# Mutating a minibinder against a DUF2147 protein

The target is a DUF2147 domain-containing protein from *Aureimonas endophytica*.

Target sequence: MAAPPKPADETVDGGAIARPCEVTMTRRLLAVLLAVSALGHPAAAAEPILGDWLIPNGEIATAKACGPSFCIIAASGKYKGRQVARVSGTAPLYLGEVIDPTTGKSYEGSAKVEGASLTLKGCAFKIVCRSHVWKRR

Starting binder sequence: LLRRLIRLIQRLERIQRRRRRNGRSFEGLSEDELMMEIDRMMMEMLRRQRRRGGNNQEEIDEIQFLYWLWNL

Backbone model:
Amino acid sequence: MAAPPKPADETVDGGAIARPCEVTMTRRLLAVLLAVSALGHPAAAAEPILGDWLIPNGEIATAKACGPSFCIIAASGKYKGRQVARVSGTAPLYLGEVIDPTTGKSYEGSAKVEGASLTLKGCAFKIVCRSHVWKRR
Amino acid sequence: LLRRLIRLIQRLERIQRRRRRNGRSFEGLSEDELMMEIDRMMMEMLRRQRRRGGNNQEEIDEIQFLYWLWNL
Repeated sequence: MAAPPKPADETVDGGAIARPCEVTMTRRLLAVLLAVSALGHPAAAAEPILGDWLIPNGEIATAKACGPSFCIIAASGKYKGRQVARVSGTAPLYLGEVIDPTTGKSYEGSAKVEGASLTLKGCAFKIVCRSHVWKRR
Repeated sequence: LLRRLIRLIQRLERIQRRRRRNGRSFEGLSEDELMMEIDRMMMEMLRRQRRRGGNNQEEIDEIQFLYWLWNL
């Protein structure tokens, strides 16, 4: 075999180094269309229930995430540190329980957030409900 | 006694909802009187249930919850 006078031809494979076309992903034009749709993501805004709320009696309650739910904790007053509600869902109406801070027992309840107002509703004996409007601090 | 308490509370809520919507004053004395009667009934129910003792603890706890919720 004669000495290959064309070792450059194999080194010219360096031009083929650009052969890894970055555009191979473009052969999936269906993926591009789906990618445009999938680039839309849900709003990452915090849930409107979160934060500090002023109770009509002058005390403060704090709503914060607790796993998949939202926990409302007394932030001031006699029951400071005690949980008073746990609700789930998305604005404007969160469903769950109101928790008696003296016993720890839970009763049916809800929180409705409309602008700067949170309406907390608790029910006793299934059908005796009382609502209070809390204002965002 | 509980059934009567429930009716009084429901009546009060209707009055307060109507007052909020209309903005017009009505028998404000009847609203205040209802609130006072409801408070008295809750206190009396708690006294009676505690004297009975024993198997009424769930009802006592739920009346106490209603009282706490009422004063929130």

All structures and effects on binding described here are computed estimates, and none has been tested by experiment.

## Helix 3 and its neighbors

The first mutant puts methionine in place of the binder's Glu58, leucine in place of Phe65 and methionine in place of Leu72. On the target, Glu58 forms a salt bridge with Lys105, Phe65 rests on Val98, Asp100, Tyr107 and Ala124, and Leu72 touches Ile55 and His132. Predicted binding is weaker, so the starting design remains the current lead. The model cannot place this mutant reliably. Losing the broad Phe65 ring may matter, but the mutations cannot be judged separately.

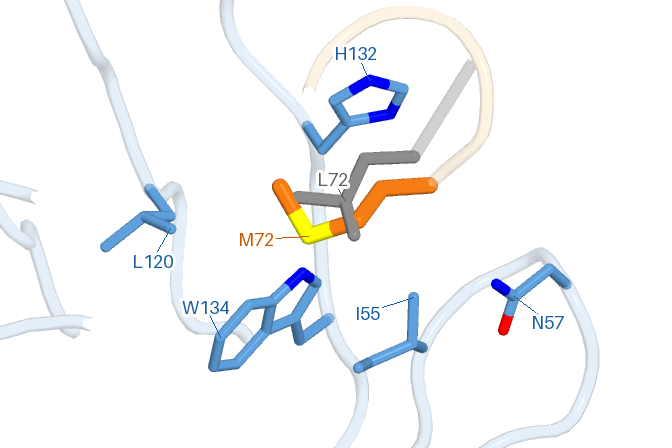
Methionine (orange) in place of Leu72 (gray), with target residues in blue, including Ile55, Asn57 and His132. In every panel, a dashed line is a polar contact in that particular model; the discussion ignores those that don't recur across predictions.

Next come valine in place of Ile9, which contacts the target's Val128, and phenylalanine in place of Trp70, which lies against its Arg130. This mutant is superior by the score and becomes the current lead. Both smaller side chains keep their partners, while the binder's Glu13 gains a salt bridge to Arg130 and a hydrogen bond to the target's Ser131 backbone. Less bulk may let helix 1 settle closer.

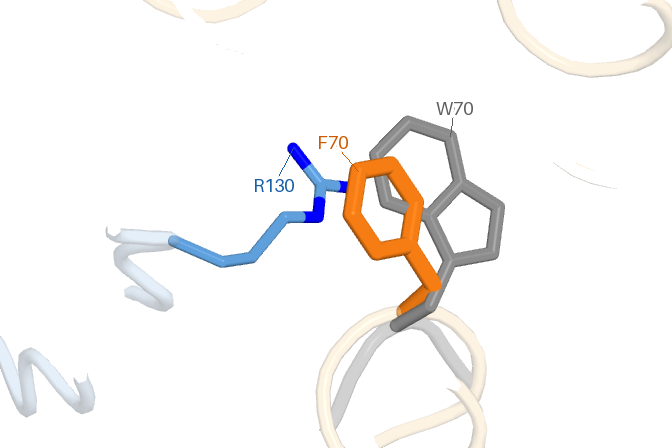
Phenylalanine in place of Trp70, beside the target's Arg130.

The third mutant has leucine in place of Gln49, which makes no lasting target contact, and asparagine in place of Glu62, which touches the target's Tyr107, Ala124 and Phe125 and hydrogen-bonds to the Phe125 backbone. The pair is computed to be favorable, and both are kept. Leu49 stays off the interface. Asn62 retains the Phe125 contacts, the binder's Asp61 gains a backbone hydrogen bond with Tyr107, and Phe65 now reaches the target's Gly122 and Cys123. A shorter, neutral side chain may suit this partly nonpolar spot.

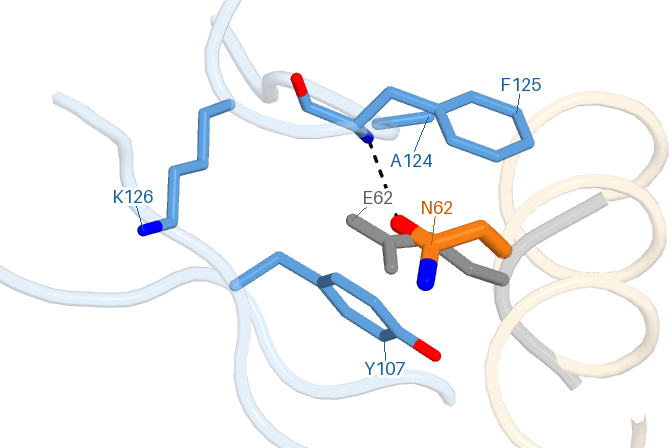
Asparagine in place of Glu62, with the target's Tyr107, Ala124 and Phe125.

## Helix 1 near the target's Arg130

Three mutations now come together: asparagine in place of Leu12, phenylalanine in place of Gln16 and glutamate in place of Ser25. Leu12 grazes the target's Arg130, Gln16 hydrogen-bonds to it, and Ser25 has no regular partner. Predicted binding is stronger, and all three pass into the current lead. Phe16 spreads over the target's Thr119, Ser131 and Val133, a plausible source of the gain, while Asn12 and Glu25 add no contacts. The binder's Glu13 loses its salt bridge, but Arg20 pairs with the target's Glu114, Gln10 bonds to the Ile127 backbone, and Met35 meets Arg130.

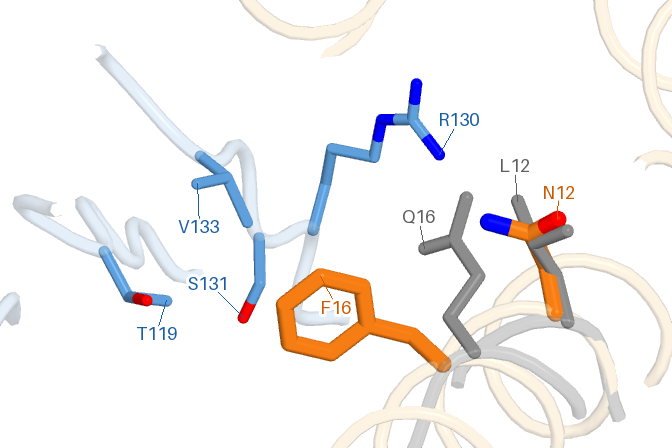
Phenylalanine in place of Gln16 and asparagine in place of Leu12, with the old binder laid onto the new pose near the target's Thr119, Arg130, Ser131 and Val133.

The following mutant has glutamine in place of Phe16, the ring on that three-residue patch, and glutamate in place of Met35, which leans on the target's Arg130. It is inferior by the score. Glu35 forms a salt bridge with Arg130, but Gln16 only brushes that arginine, and the binder's Arg20 loses its salt bridge. The new charge pair apparently cannot make up for what is lost.

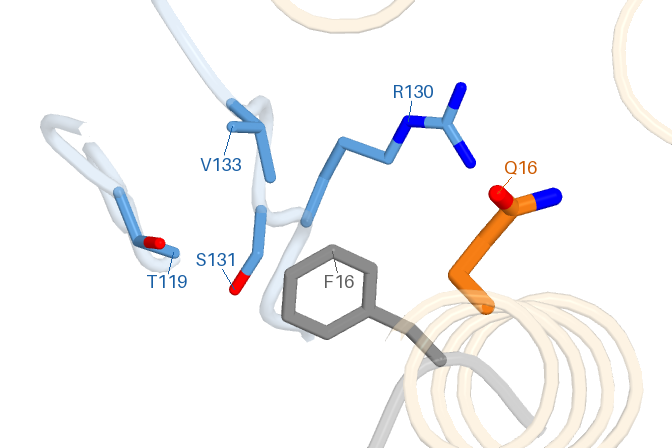
Glutamine in place of Phe16, near the target's Thr119, Arg130, Ser131 and Val133.

## Around the target's Lys105 and Tyr107

Lysine goes in place of Glu58, which by now has no stable contact, and isoleucine in place of Asp61, which holds the salt bridge to the target's Lys105 and the backbone bond with Tyr107. Predicted binding is much weaker. Ile61 makes only glancing contacts, Lys58 finds no partner, and the binder's Asn62 loses its bond to the target's Phe125. Removing two acids and adding a positive charge near Lys105 probably spoils the electrostatic match.

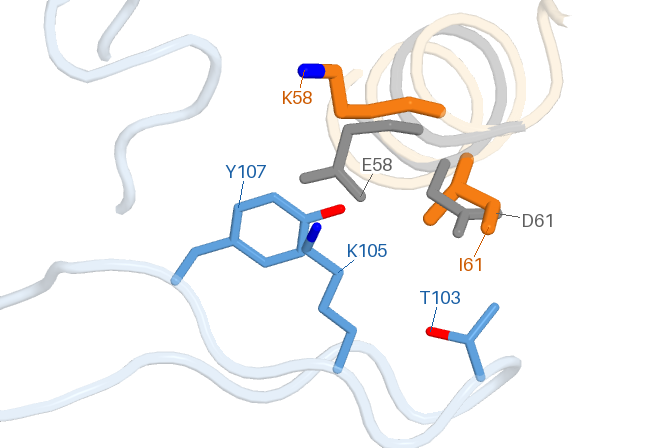
Isoleucine in place of Asp61 and lysine in place of Glu58, with the target's Thr103, Lys105 and Tyr107.

Another mutant combines leucine in place of Phe16, which covers the target's Thr119, Ser131 and Val133, with aspartate in place of the unpaired Glu58. The combination is computed to be unfavorable. Asp58 reaches the target's Lys105, but Leu16 scarcely meets Arg130 and Ser131. Like glutamine, leucine fails to cover the patch, suggesting that a broad ring matters more here than hydrophobicity alone.

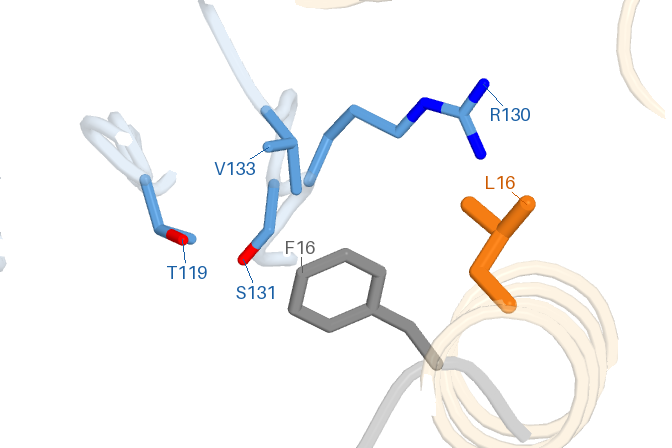
Leucine in place of Phe16, near the target's Thr119, Arg130, Ser131 and Val133.

Next are histidine in place of Glu13 and aspartate in place of Phe65. Glu13 lies along the target's Cys129 and Arg130 and hydrogen-bonds to Ser131, while Phe65 sits among its Val98, Asp100, Tyr107 and Gly122 to Ala124. This mutant is far inferior by the score, and no dependable binding arrangement emerges. Burying a carboxylate near the target's Asp100 should be costly, although His13 may contribute too.

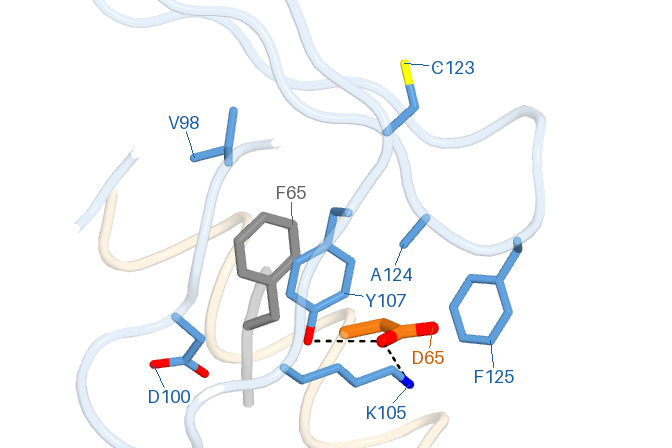
Aspartate in place of Phe65, with the target's Val98, Asp100, Tyr107 and Ala124.

Helix 3 then receives glycine in place of Glu59, asparagine in place of Asp61 and methionine in place of Leu66. The old residues contact the target's Phe125, its Lys105 and Tyr107, and its Ala124 and Val128, respectively. The set is computed to be strongly unfavorable. Met66 keeps its partners and adds Phe125, which Gly59 hardly reaches. Asn61 preserves the backbone bond but loses the salt bridge. The missing charge and glycine's tendency to loosen helices are both plausible causes.

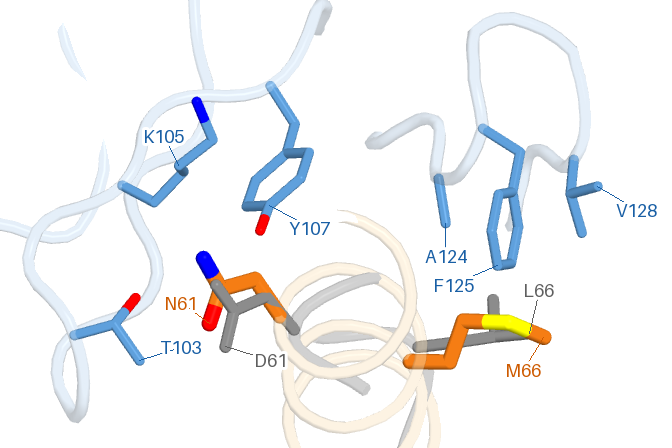
Asparagine in place of Asp61 and methionine in place of Leu66, with the target's Lys105, Tyr107, Ala124, Phe125 and Val128.

The next mutant carries leucine in place of Gln10, tyrosine in place of Glu13 and tryptophan in place of Asp61. These polar residues bond to the target's Ile127 backbone, Ser131, and Lys105 and Tyr107, respectively. Predicted binding is far weaker, and the model leaves the binder's position uncertain. Exchanging three polar anchors for more hydrophobic groups probably removes interactions that orient the helices.

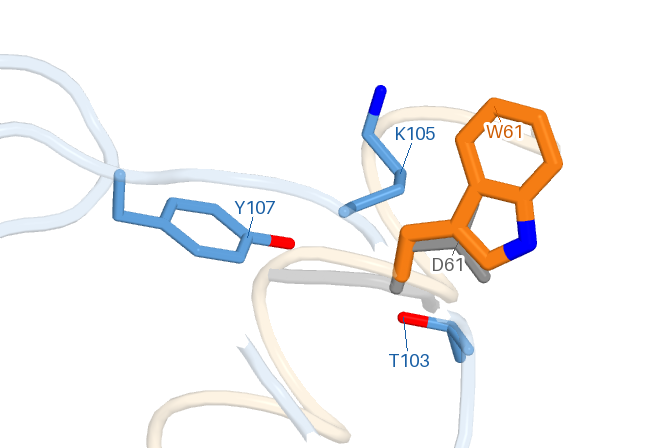
Tryptophan in place of Asp61, near the target's Thr103, Lys105 and Tyr107.

## The binder's C-terminal end

Here the mutations are alanine in place of Leu69 and glutamate in place of Asn71. Leu69 nestles against the target's Gly122 and Arg130, and backbone hydrogen bonds link Leu69 to its His132 and Asn71 to its Asn57. The mutant is markedly inferior by the score. Glu71 keeps the Asn57 bond, whereas Ala69 has no persistent contact. A methyl group is probably too small to fill the space leucine occupies.

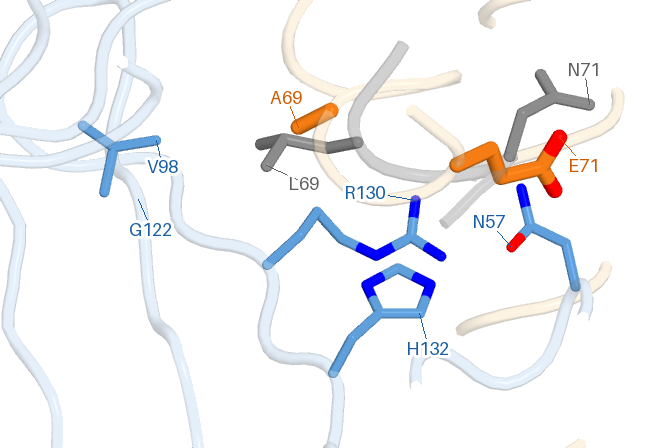
Alanine in place of Leu69 and glutamate in place of Asn71, with the target's Asn57, Gly122, Arg130 and His132.

Then come glutamine in place of Val9, leucine in place of Asn62 and isoleucine in place of Leu72. On the target, Val9 touches Val128, Asn62 bonds to the Phe125 backbone, and Leu72 meets Ile55, His132 and the Asn57 backbone. Predicted binding is much weaker, with no trustworthy model of the complex. Leucine's side chain cannot hydrogen-bond, and glutamine is a poor partner for valine, but the cause remains unresolved.

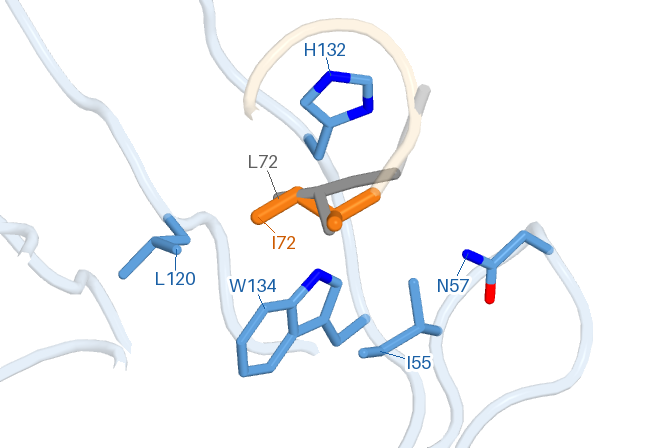
Isoleucine in place of Leu72, with the target's Ile55, Asn57 and His132.

## Helix 1 and other sites around the interface

This mutant has leucine in place of Glu13, the hydrogen-bonding partner of the target's Ser131, and threonine in place of Glu58, which lacks a partner. It is computed to be highly unfavorable. Neither new residue holds onto the target, and the binder's Gln10 and Phe16 lose contacts too. Together with the histidine and tyrosine mutants, this suggests that Glu13 helps seat helix 1.

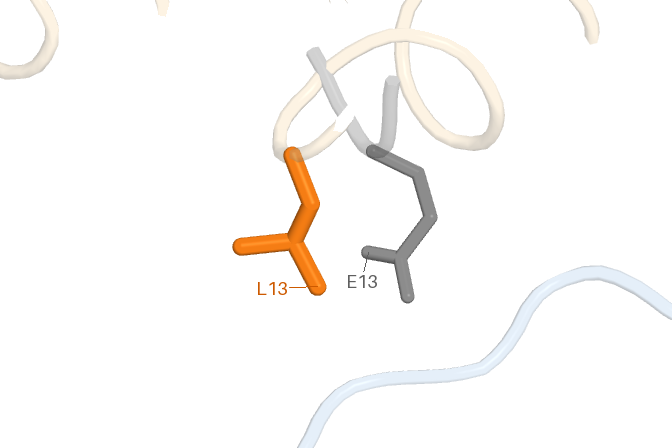
Leucine in place of Glu13, with the old binder laid onto the new pose and no target residue close enough to be drawn.

Threonine in place of Gln10, which bonds to the target's Ile127 backbone, comes with tyrosine in place of Phe65, the ring between its Val98, Tyr107 and Gly122 to Ala124. Predicted binding is weaker. Thr10 seems too short to make the bond, and Tyr65 no longer touches Gly122 or Cys123, perhaps because its hydroxyl shifts the ring.

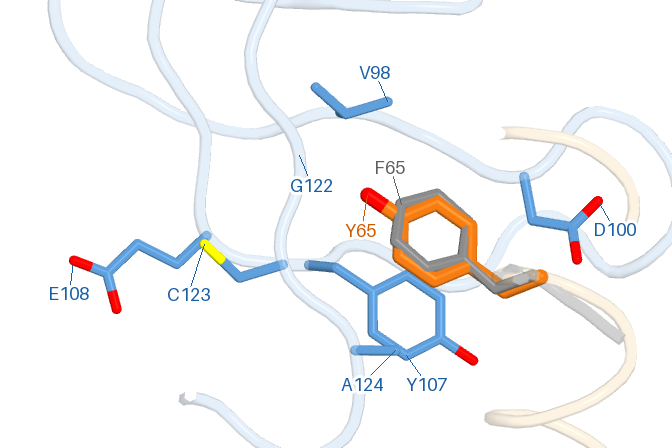
Tyrosine in place of Phe65, with the target's Val98, Tyr107, Gly122, Cys123 and Ala124.

Glycine in place of Leu2, which rests on the target's Phe125, is paired with aspartate in place of the unpartnered Glu58. The result is inferior by the score. Gly2 loses the contact, while Asp58 again forms a salt bridge with the target's Lys105. That bridge apparently does not compensate for uncovering part of Phe125.

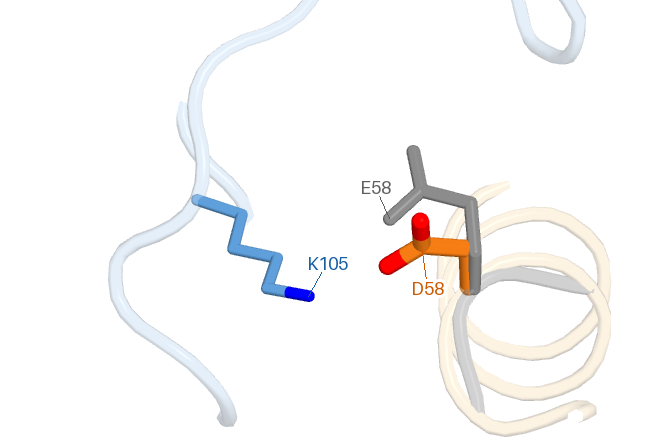
Aspartate in place of Glu58, beside the target's Lys105.

A single mutation follows: alanine in place of Ser30, a helix 2 residue with no sustained target contact. It is computed to be favorable and enters the current lead. Ala30 also stays off the target, so contacts do not explain the gain. Alanine's preference for helices may steady the fold.

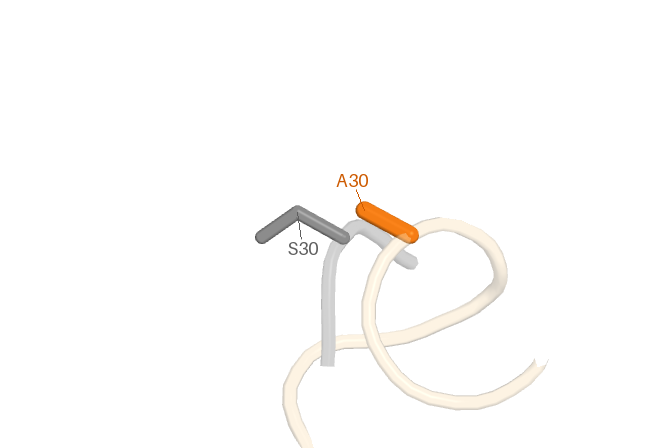
Alanine in place of Ser30, with no target residue close enough to be drawn.

Next are tyrosine in place of Leu2, tryptophan in place of Arg20 and glutamate in place of Phe70. The old residues contact the target's Phe125, its Glu114 and Val133, and its Arg130, respectively. Predicted binding is far weaker, and the model finds no convincing placement. Losing both the Arg20 salt bridge and the Phe70 ring may be responsible, though Tyr2 could also interfere.

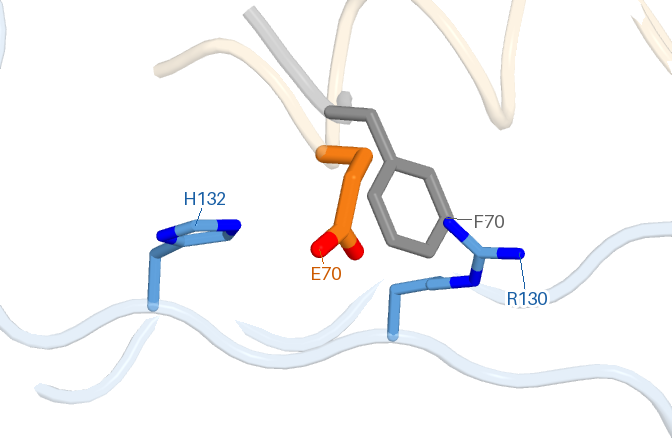
Glutamate in place of Phe70, near the target's Arg130 and His132.

## The whole interface

The best design is the Ala30 mutant, which also carries Val9, Asn12, Phe16, Glu25, Leu49, Asn62 and Phe70. It is far superior to the start by the score, and its interface is modeled with confidence.

Final binder sequence: LLRRLIRLVQRNERIFRRRRRNGREFEGLAEDELMMEIDRMMMEMLRRLRRRGGNNQEEIDNIQFLYWLFNL

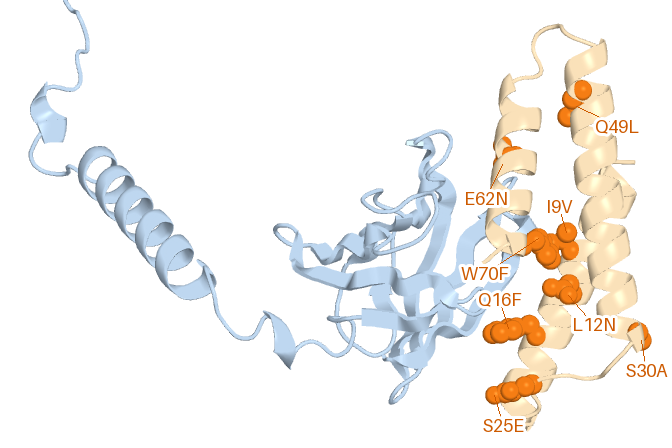
The final complex, with the target pale blue, the binder pale orange and side chains that differ from the start shown as orange spheres.

Most mutations were made in groups, so preferences at single positions are inferences. The predictions favor phenylalanine at binder position 65, beside the target's Val98 and Tyr107, and at 16, over its Thr119, Ser131 and Val133. The binder's Leu69 and Phe70 lie against the target's Arg130, Leu2 against Phe125, and Val9 and Leu66 against Val128. Trp68 covers the target's Val84, Val98 and Pro101, and Leu72 its Ile55 and His132.

Around this nonpolar core, the predictions favor specific polar partners: the binder's Asp61 for the target's Lys105, Glu13 for Ser131, Arg20 for Glu114, and Gln10 and Asn62 for the backbones of Ile127 and Phe125. They disfavor replacing these with hydrophobic residues, shrinking Phe16 or Leu69, putting charge at position 65, introducing glycine at helical contacts, and giving up nonpolar contact for an extra salt bridge.